Researcher: The target is a DUF3558 domain-containing protein from Saccharothrix, and the binder is a helical minibinder of 91 residues.

Target: MRRVVPLIAALALLGGCSQTMNGSASGSGSTSTEQTSGSAKPTSATKEPAKRPKTINIEGMDPCTLATDAQRAEVGLNLPPKQDPEPGRPGCSMSREDRTYSVGIYLDSTKGIETYTDPPRPNVTTLQVGGFPAVLLESTTALGLACSVIIDVSDGQLVDVQAHSLGETNVPALCRVAQPLAGAVVANLMSK

Starting binder: DERDEVERAIRRIRSYFRDLFDSDDEDDFFDLAKNFRRKLFRFLRENGVSRDDRARLDKLFKAMLKNPRNFDYLDKFLEALRDILIEIADN

Predicted starting complex, target first:
């Protein structure tokens, strides 16, 4: 007796509120990269996928340097950051003292953004972060809740800002943590 | 896709327990781990994971809780959990 894909069913059961914020924070998308576009260009054309303001190579970077203490504190991350590597993916874990959520920043050189957009997925929303193409990936499982902002920094390279909890913080609230922090990460990457 | 979702879940669980085990408040982590264990093993039963596989995983989970400062035990638990979750996703 084989059961088909209970993991997907678990995602469906908890995902009903996954889009409480508009997935497009475009109302506040005025970073230095929007100044580059001038806005005059994209209004009349077929909407192209947003082009990167520049190509960022994440090889050799330390993910724990991509958010400052102040930027972490602004989203409630008040414990010291820790290295949290996976095989082939440098990572940094940042937590709240009360354990209600944590965030990881992961540098992934094994896949491009098309992994999340082609084909379209119901739990994935496209957006821009600091002018970079990105996705908002929402996860609801029996094993935890997450909201990730995954940023297309160059071909085959992604920066993944994942807020998560084991149920203490809901997905919309996790997204409100991940999105501002992802904005800070992009700003810091642009300054390097 | 489903393998990526399993890997992302394992990453979250790993980060959670590493943070929990670095904490100086050991009394709190047993309650949190008990809640996690209950949710996990309920999920595994509902998804048809065999009694033998569940018992093996539980032995690794308990070993992890007895050795919170030695992350090799956490990693062994997570490897077994990953294999089980991938098997669920492939079926």
């Amino acid at each position: 007796m084989r059961r088909v894909v209970p993991l997907i069913a678990a995602l469906a059961l908890l995902g009903g509120c996954s889009q409480t914020m508009n997935g497009s924070a475009s109302g506040s998308g005025s970073t230095s990269t929007e100044q580059t576009s001038g806005s005059a260009k994209p209004t009349s054309a077929t909407k192209e996928p947003a082009k990167r303001p520049k190509t960022i190579n994440i090889e050799g970077m330390d993910p724990c340097t991509l958010a400052t203490d102040a930027q972490r504190a602004e989203v409630g991350l008040n414990l010291p950051p820790k290295q949290d590597p996976e095989p082939g993916r440098p990572g940094c874990s940042m937590s709240r003292e009360d354990r209600t959520y944590s965030v990881g920043i992961y540098l992934d050189s094994t896949k491009g953004i098309e992994t999340y957009t082609d084909p379209p997925r119901p739990n994935v929303t496209t957006l821009q972060v600091g002018g970079f193409p990105a996705v908002l990936l929402e996860s609801t499982t029996a094993l935890g809740l997450a909201c990730s902002v995954i940023i297309d920094v160059s071909d085959g390279q992604l920066v993944d800002v994942q807020a998560h909890s084991l149920g203490e913080t809901n997905v919309p609230a996790l997204c409100r943590v991940a999105q501002p922090l992802a904005g800070a990460v992009v700003a810091n990457l642009m300054s390097k | 896709d489903e393998r990526d979702e399993v890997e992302r879940a394992i990453r979250r669980i790993r980060s959670y327990f590493r943070d929990l085990f670095d904490s100086d408040d050991e009394d709190d982590f047993f309650d949190l781990a008990k809640n996690f264990r209950r949710k996990l093993f309920r999920f595994l039963r509902e998804n048809g994971v065999s009694r033998d596989d569940r018992a093996r995983l539980d032995k690794l989970f308990k070993a992890m809780l007895k050795n919170p400062r030695n992350f090799d035990y956490l990693d062994k638990f997570l490897e077994a959990l990953r294999d089980i979750l991938i098997e669920i996703a492939d079926n």

What is the site like?

Modeller: Target strands carrying Y106, L137, S148, D160, Q162 and H164 form its floor, with Y116 on a nearby helix. Target loops add charged residues such as K82, D84 and E86, and hydrophobic ones such as L143 and L166. The binder engages mainly through helix 1. All the structures and binding effects we discuss are computed predictions, not measurements.

Researcher: In binder helix 1, R8 hydrogen-bonds to target Y116, S148 and Q162, lies against L137 and forms a salt bridge with D160. Does R8H strengthen or weaken the complex?

Modeller: It is predicted to weaken it greatly. The mutant has no reliable placement, so its contacts are unknown. Histidine's short, rigid ring may fit poorly among partners that a flexible chain can reach.

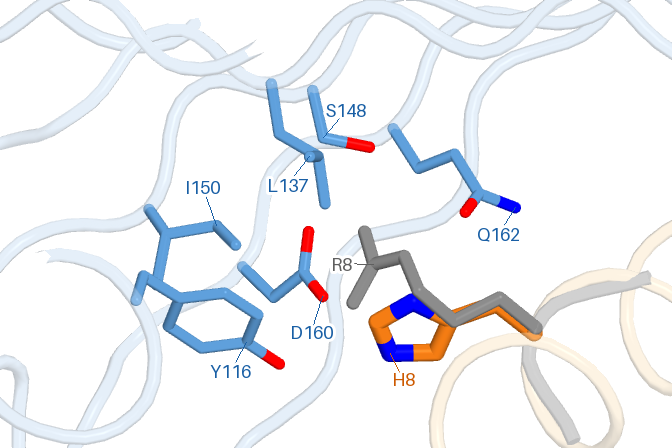
R8H overlaid on the earlier pose near target Y116, S148 and D160, with the old side chain gray, the new one orange and target residues blue. The close-ups each come from a single predicted structure, whose polar contacts are dashed; the text goes by what most predictions agree on, which may be fewer bonds.

Researcher: On the same helix, D4 pairs with target K111 and hydrogen-bonds to Y116, while R12 rests on target A146, Q162 and H164. True or false: D4Q+R12M strengthens binding.

Modeller: False; predicted binding gets weaker. Q4 only grazes its old partners, and M12 meets target G144 and H164. The binder shifts, and its R8 loses hydrogen bonds to Y116 and Q162. The lost K111 salt bridge may contribute, but the swaps cannot be separated.

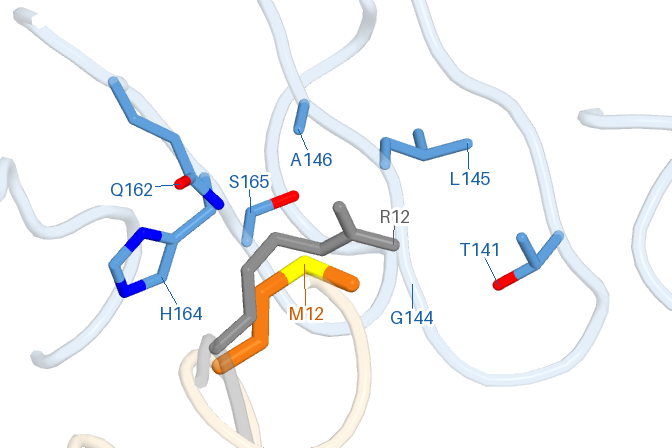
R12M beside target G144, A146, Q162 and H164.

Researcher: D4V+R14Y+N91Q changes D4 again. It also replaces helix 1's R14, which pairs with target D84 and bonds to the P85 backbone, and terminal N91, which brushes target R2. Should it bind worse than the current lead?

Modeller: Yes, it is expected to bind far worse, and no dependable arrangement emerges. Removing salt bridges at separate points along the helix is a plausible cause.

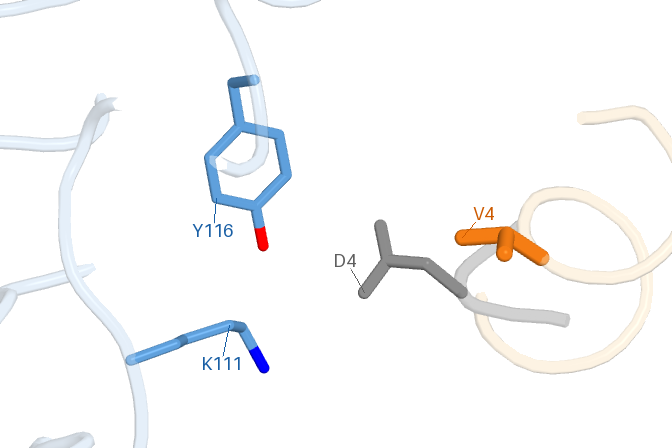
D4V beside target K111 and Y116.

Researcher: S23, in a binder loop, just reaches target R99. Summarise the binding consequence of S23H.

Modeller: Essentially unaltered binding is predicted. H23 leans on R99 and hydrogen-bonds to it, but such a peripheral bond may do little more than replace one with water. The swap is not kept.

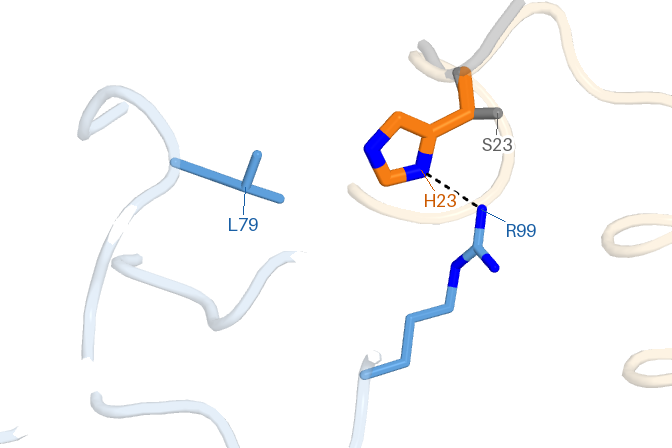
S23H near target L79 and R99.

Researcher: R8L returns to the binder arginine that bonds to target Y116, S148, D160 and Q162. Does it strengthen or weaken the complex?

Modeller: It weakens the modelled complex. L8 finds no lasting contact, the pose moves, and binder R14 loses its links to target D84 and P85. Leucine's side chain cannot hydrogen-bond, which probably suits this largely polar patch badly.

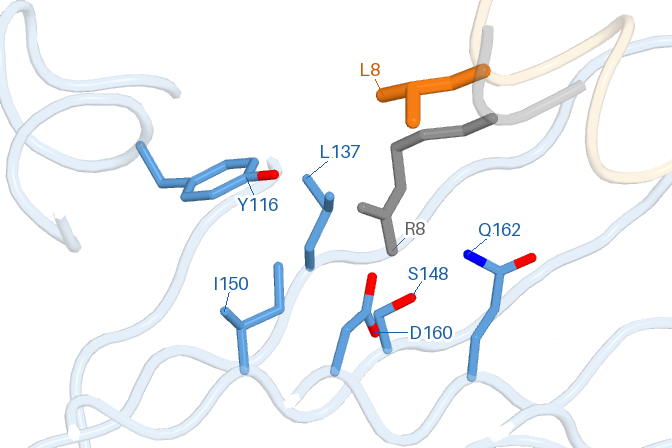
R8L among target Y116, L137, S148, D160 and Q162.

Researcher: F36, in binder helix 2, skims target L166. True or false: F36V strengthens binding.

Modeller: False; computed binding is essentially unchanged. V36 sits against L166, so a smaller hydrophobic group seems adequate here. The current lead keeps F36.

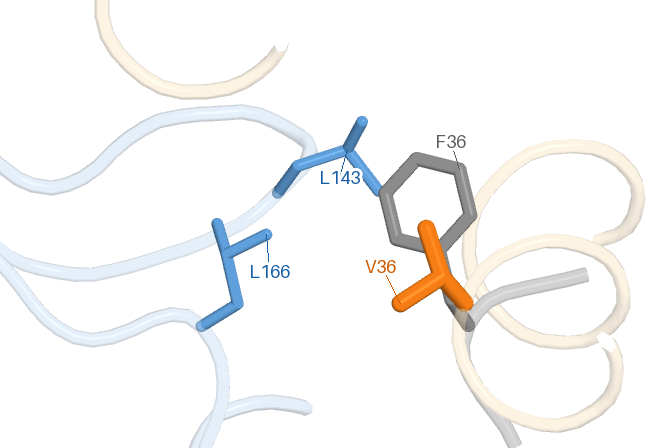
F36V near target L143 and L166.

Researcher: R8F+K39E+I88L replaces R8, with its polar network, along with helix 2's K39, faintly touching target A142 and L166, and helix 4's I88, faintly touching target L7. Should it bind worse than the current lead?

Modeller: Yes, far worse in the prediction. F8 only brushes target L137 and Q162, while E39 and L88 hold no contact. The shifted binder gains a salt bridge from its D28 to target R99, which apparently cannot offset the losses around position 8.

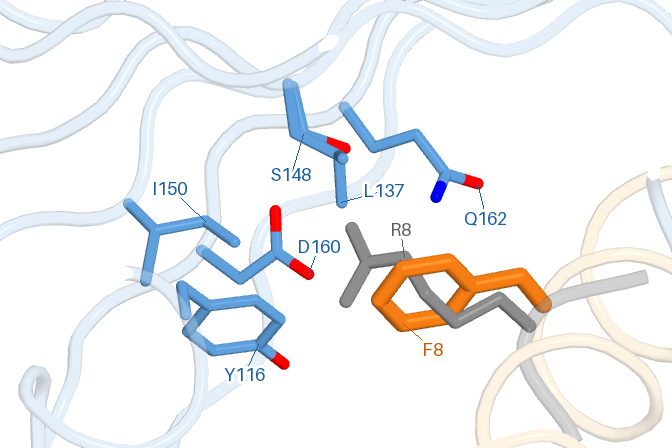
R8F among target L137, S148, D160 and Q162.

Researcher: In helix 1, R14 holds target D84 and P85, while D19 pairs with target K82 and hydrogen-bonds to S95. Summarise the consequence of R14L+D19S.

Modeller: Greatly reduced predicted binding, with no trustworthy docking. Both swaps remove a charge that complements the same target loop, which may explain it, though their shares are unknown.

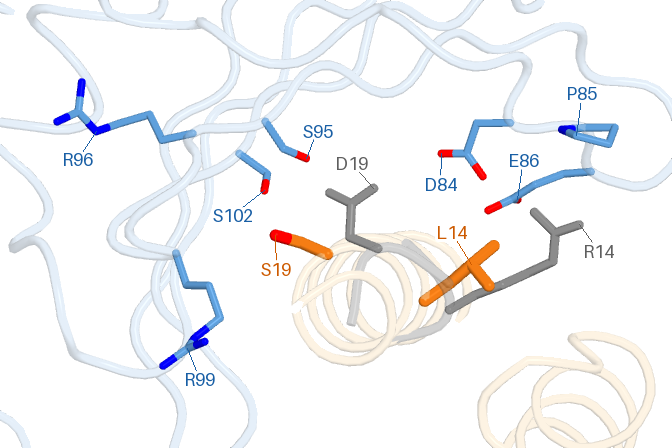
R14L and D19S near target D84, P85 and S95.

Researcher: R8Y+R11K+R12H alters R8's polar network and R12's contacts with target A146, Q162 and H164. Between them, R11 rests on target Y106 and bridges to E86 and D160, close to the like-charged R89. Is the complex stronger or weaker?

Modeller: Weaker, as modelled. Y8 lies on target L137, S139 and A146 and bonds to S148, while H12 adds a bond to Q162. K11 keeps the E86 bridge, but neither it nor Y8 pairs with D160. The pose shifts and binder D4 loses target K111, so lost charge pairing may outweigh the gains.

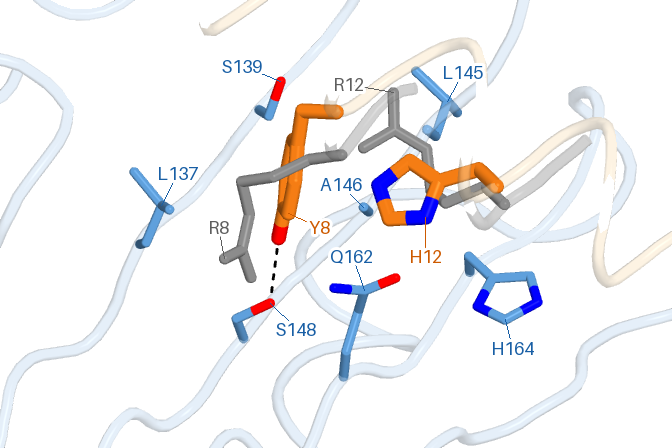
R8Y and R12H near target L137, S148, Q162 and H164.

Researcher: R11I+R14Y replaces the binder arginines paired with target E86, D160 and D84. True or false: it strengthens binding.

Modeller: False; binding is predicted to weaken. I11 contacts target R89 and Y106, Y14 scarcely reaches D84 and P85, and binder R18 also loses its D84 bridge. This acidic patch probably prefers positive partners.

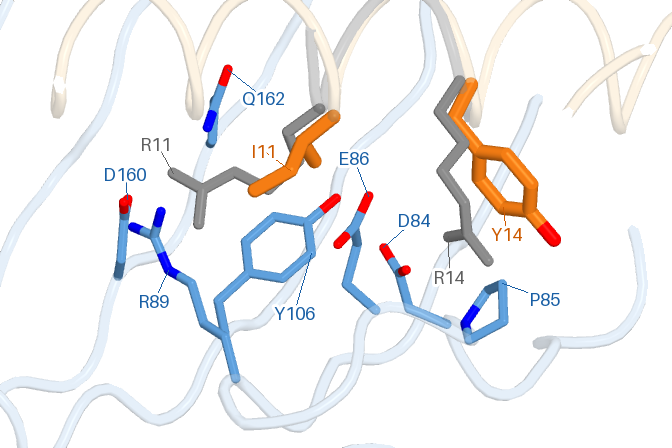
R11I and R14Y near target D84, E86, Y106 and D160.

Researcher: In helix 1, R12 lies on target A146, Q162 and H164, and Y16 on target L166. Should R12F+Y16D bind worse than the current lead?

Modeller: Yes, it should bind far worse by prediction, and its placement is too uncertain to give contacts. A rigid ring may crowd position 12, and aspartate would be a poor neighbour for leucine.

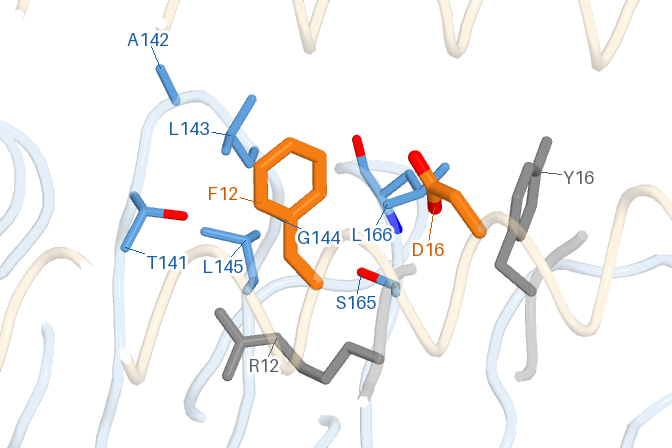
R12F and Y16D overlaid on the earlier pose near target L143, G144 and L166.

Researcher: A9, in helix 1, has no regular target partner, while R12 has those A146, Q162 and H164 contacts. Summarise the consequence of A9E+R12N.

Modeller: Enhanced predicted binding, so this mutant becomes the current lead. E9 hydrogen-bonds to target T141 and lies against it and L143, while N12 retains only H164. Some contacts go, including binder R8's bond to Q162. The gain could come from reaching the target loop, from less bulk at 12, or both.

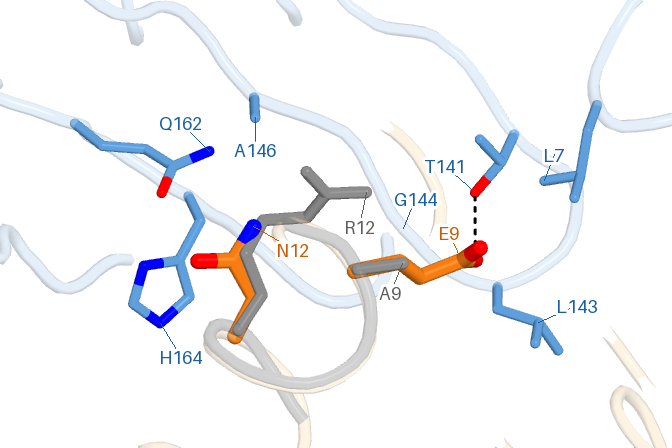
A9E and R12N near target T141, L143 and H164.

Researcher: L32, in binder helix 2, lightly touches target R99. Does L32K strengthen or weaken the complex?

Modeller: It does neither in the prediction. K32 has no stable partner. Binder D28 gains a bridge to R99 while binder S15 loses its bond to target D84, perhaps an even trade. L32 stays.

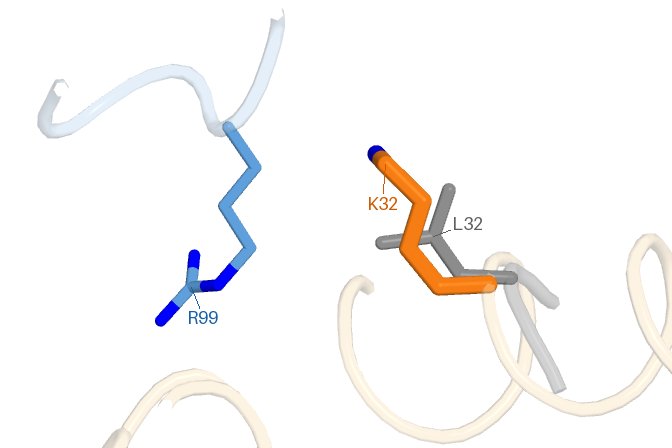
L32K beside target R99.

Researcher: Binder Y16 rests on target L166. True or false: Y16F strengthens binding.

Modeller: False; expected binding is about the same. F16 keeps that contact, suggesting the ring does the work and the hydroxyl is dispensable. The current lead is unchanged.

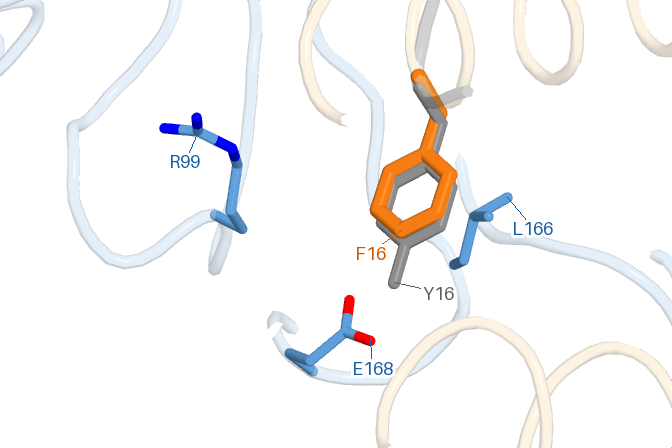
Y16F near target R99, L166 and E168.

Researcher: Binder N12 now sits against target H164. Should N12A bind worse than the current lead?

Modeller: No, it is predicted to bind better, and it is carried forward. A12 fits against target G144 and H164. As the pose shifts, binder R8 bonds to Q162 through side chain and backbone, and binder E5 bonds to the T140 backbone, though E9 loses its T141 bond. Alanine favors helices, and its small size probably lets this one settle closer.

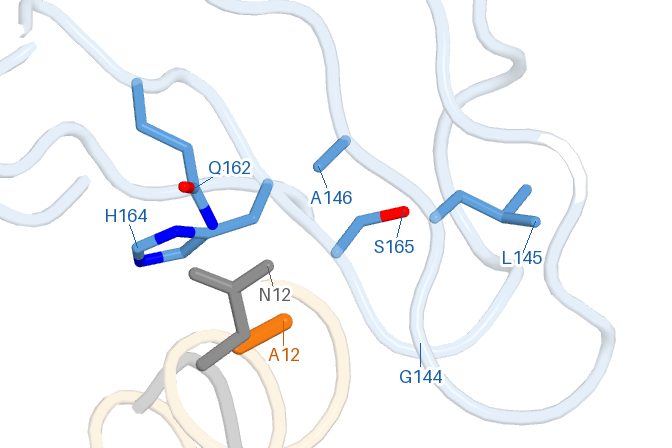
N12A near target G144, Q162 and H164.

Researcher: At the binder's tip, D1 grazes target R121. In helix 1, I13 now meets target L166, and R14 holds D84 and P85. Summarise the consequence of D1E+I13Y+R14K.

Modeller: Reduced computed binding. E1 contacts R121, Y13 touches target L143 and L166 and bonds to the L143 backbone, and K14 keeps arginine's links. But the binder moves, its E5 losing bonds to target N123 and T140, and its E9 to the L143 backbone. The bulkier tyrosine might be displacing the helix, although no mutant tests it alone.

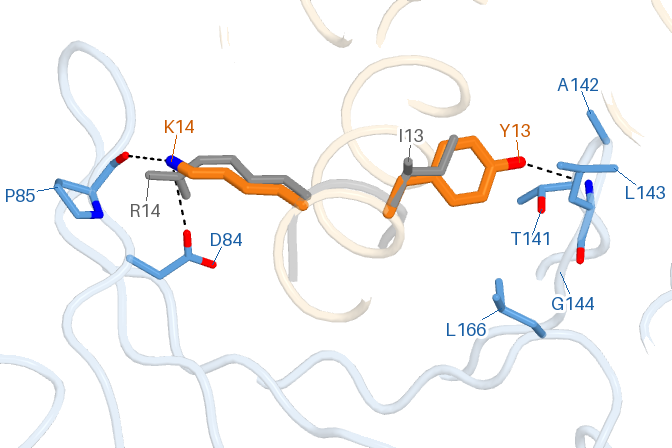
I13Y and R14K near target D84, P85, L143 and L166.

Researcher: Binder R8 bonds to target Y116, S148, D160 and Q162. Further along helix 1, S15 now hydrogen-bonds to target S93, S102 and H164, and Y16 rests on L166. Does R8Q+S15V+Y16F strengthen or weaken the complex?

Modeller: It strengthens the predicted complex and becomes the current lead. Q8 keeps the S148 bond and its own backbone's bond to Q162, adds one to the target L137 backbone, and nestles among L137, S139, A146 and Q162. V15 makes only light contacts, and F16 stays on L166. In the shifted pose, binder E9 bonds to target S139, and the binder D1 backbone to R121.

Flexible, polar glutamine may fit where rings and leucine do not, so a charge at 8 appears dispensable in this setting. Y16F alone is neutral in an earlier lead, which points toward R8Q or S15V without separating them.

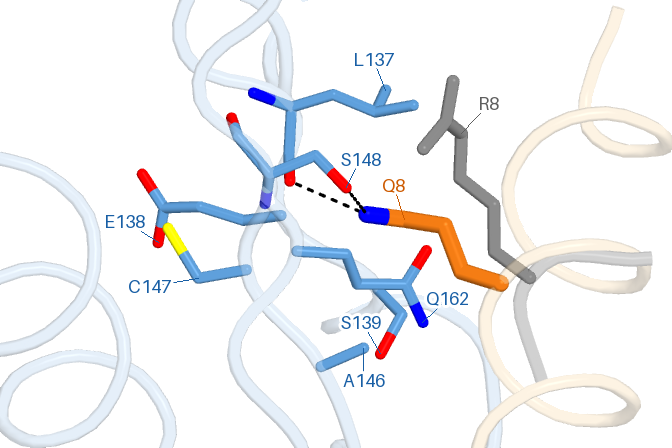
R8Q among target L137, S139, A146, S148 and Q162.

Researcher: Which design is best overall?

Modeller: That last mutant, which is R8Q+A9E+R12A+S15V+Y16F relative to the start. It is predicted to bind far better than the starting binder, with a confidently modelled interface.

Final binder: DERDEVEQEIRAIRVFFRDLFDSDDEDDFFDLAKNFRRKLFRFLRENGVSRDDRARLDKLFKAMLKNPRNFDYLDKFLEALRDILIEIADN

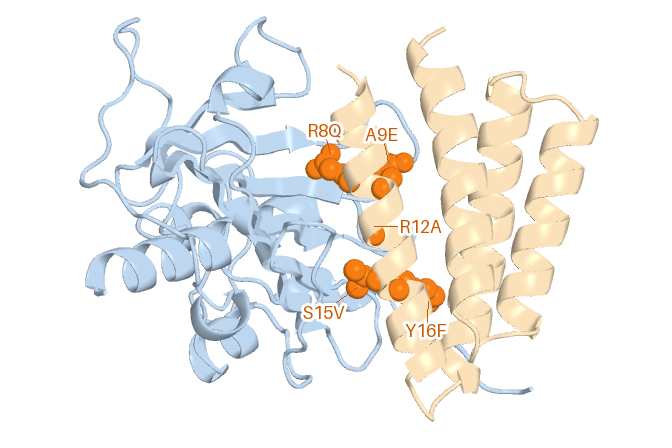
The final complex, with the target pale blue, the binder pale orange and side chains that differ from the start as orange spheres.

Researcher: What does this target want from a binder?

Modeller: The predictions favor a helix with charges matched to the site: binder R11 and R14 facing target D84, E86 and D160, binder D19 and D22 facing K82, and binder D4 near a basic residue. The evidence for these comes from contacts and combined swaps.

They also favor a flexible hydrogen-bonding side chain at binder position 8, glutamate at 9 reaching the backbone of target L143 to L145, and a small residue at 12 against H164. Hydrophobic binder residues at 13, 16, 17 and 36 cover target L166, with either tyrosine or phenylalanine serving at 16, while 40 and 43 cover L143.

They disfavor histidine or leucine at 8, combinations that put rings at 8, 12 or 13, and those that strip the charges from 11, 14 or 19. Peripheral contacts with target R99 bring little predicted benefit.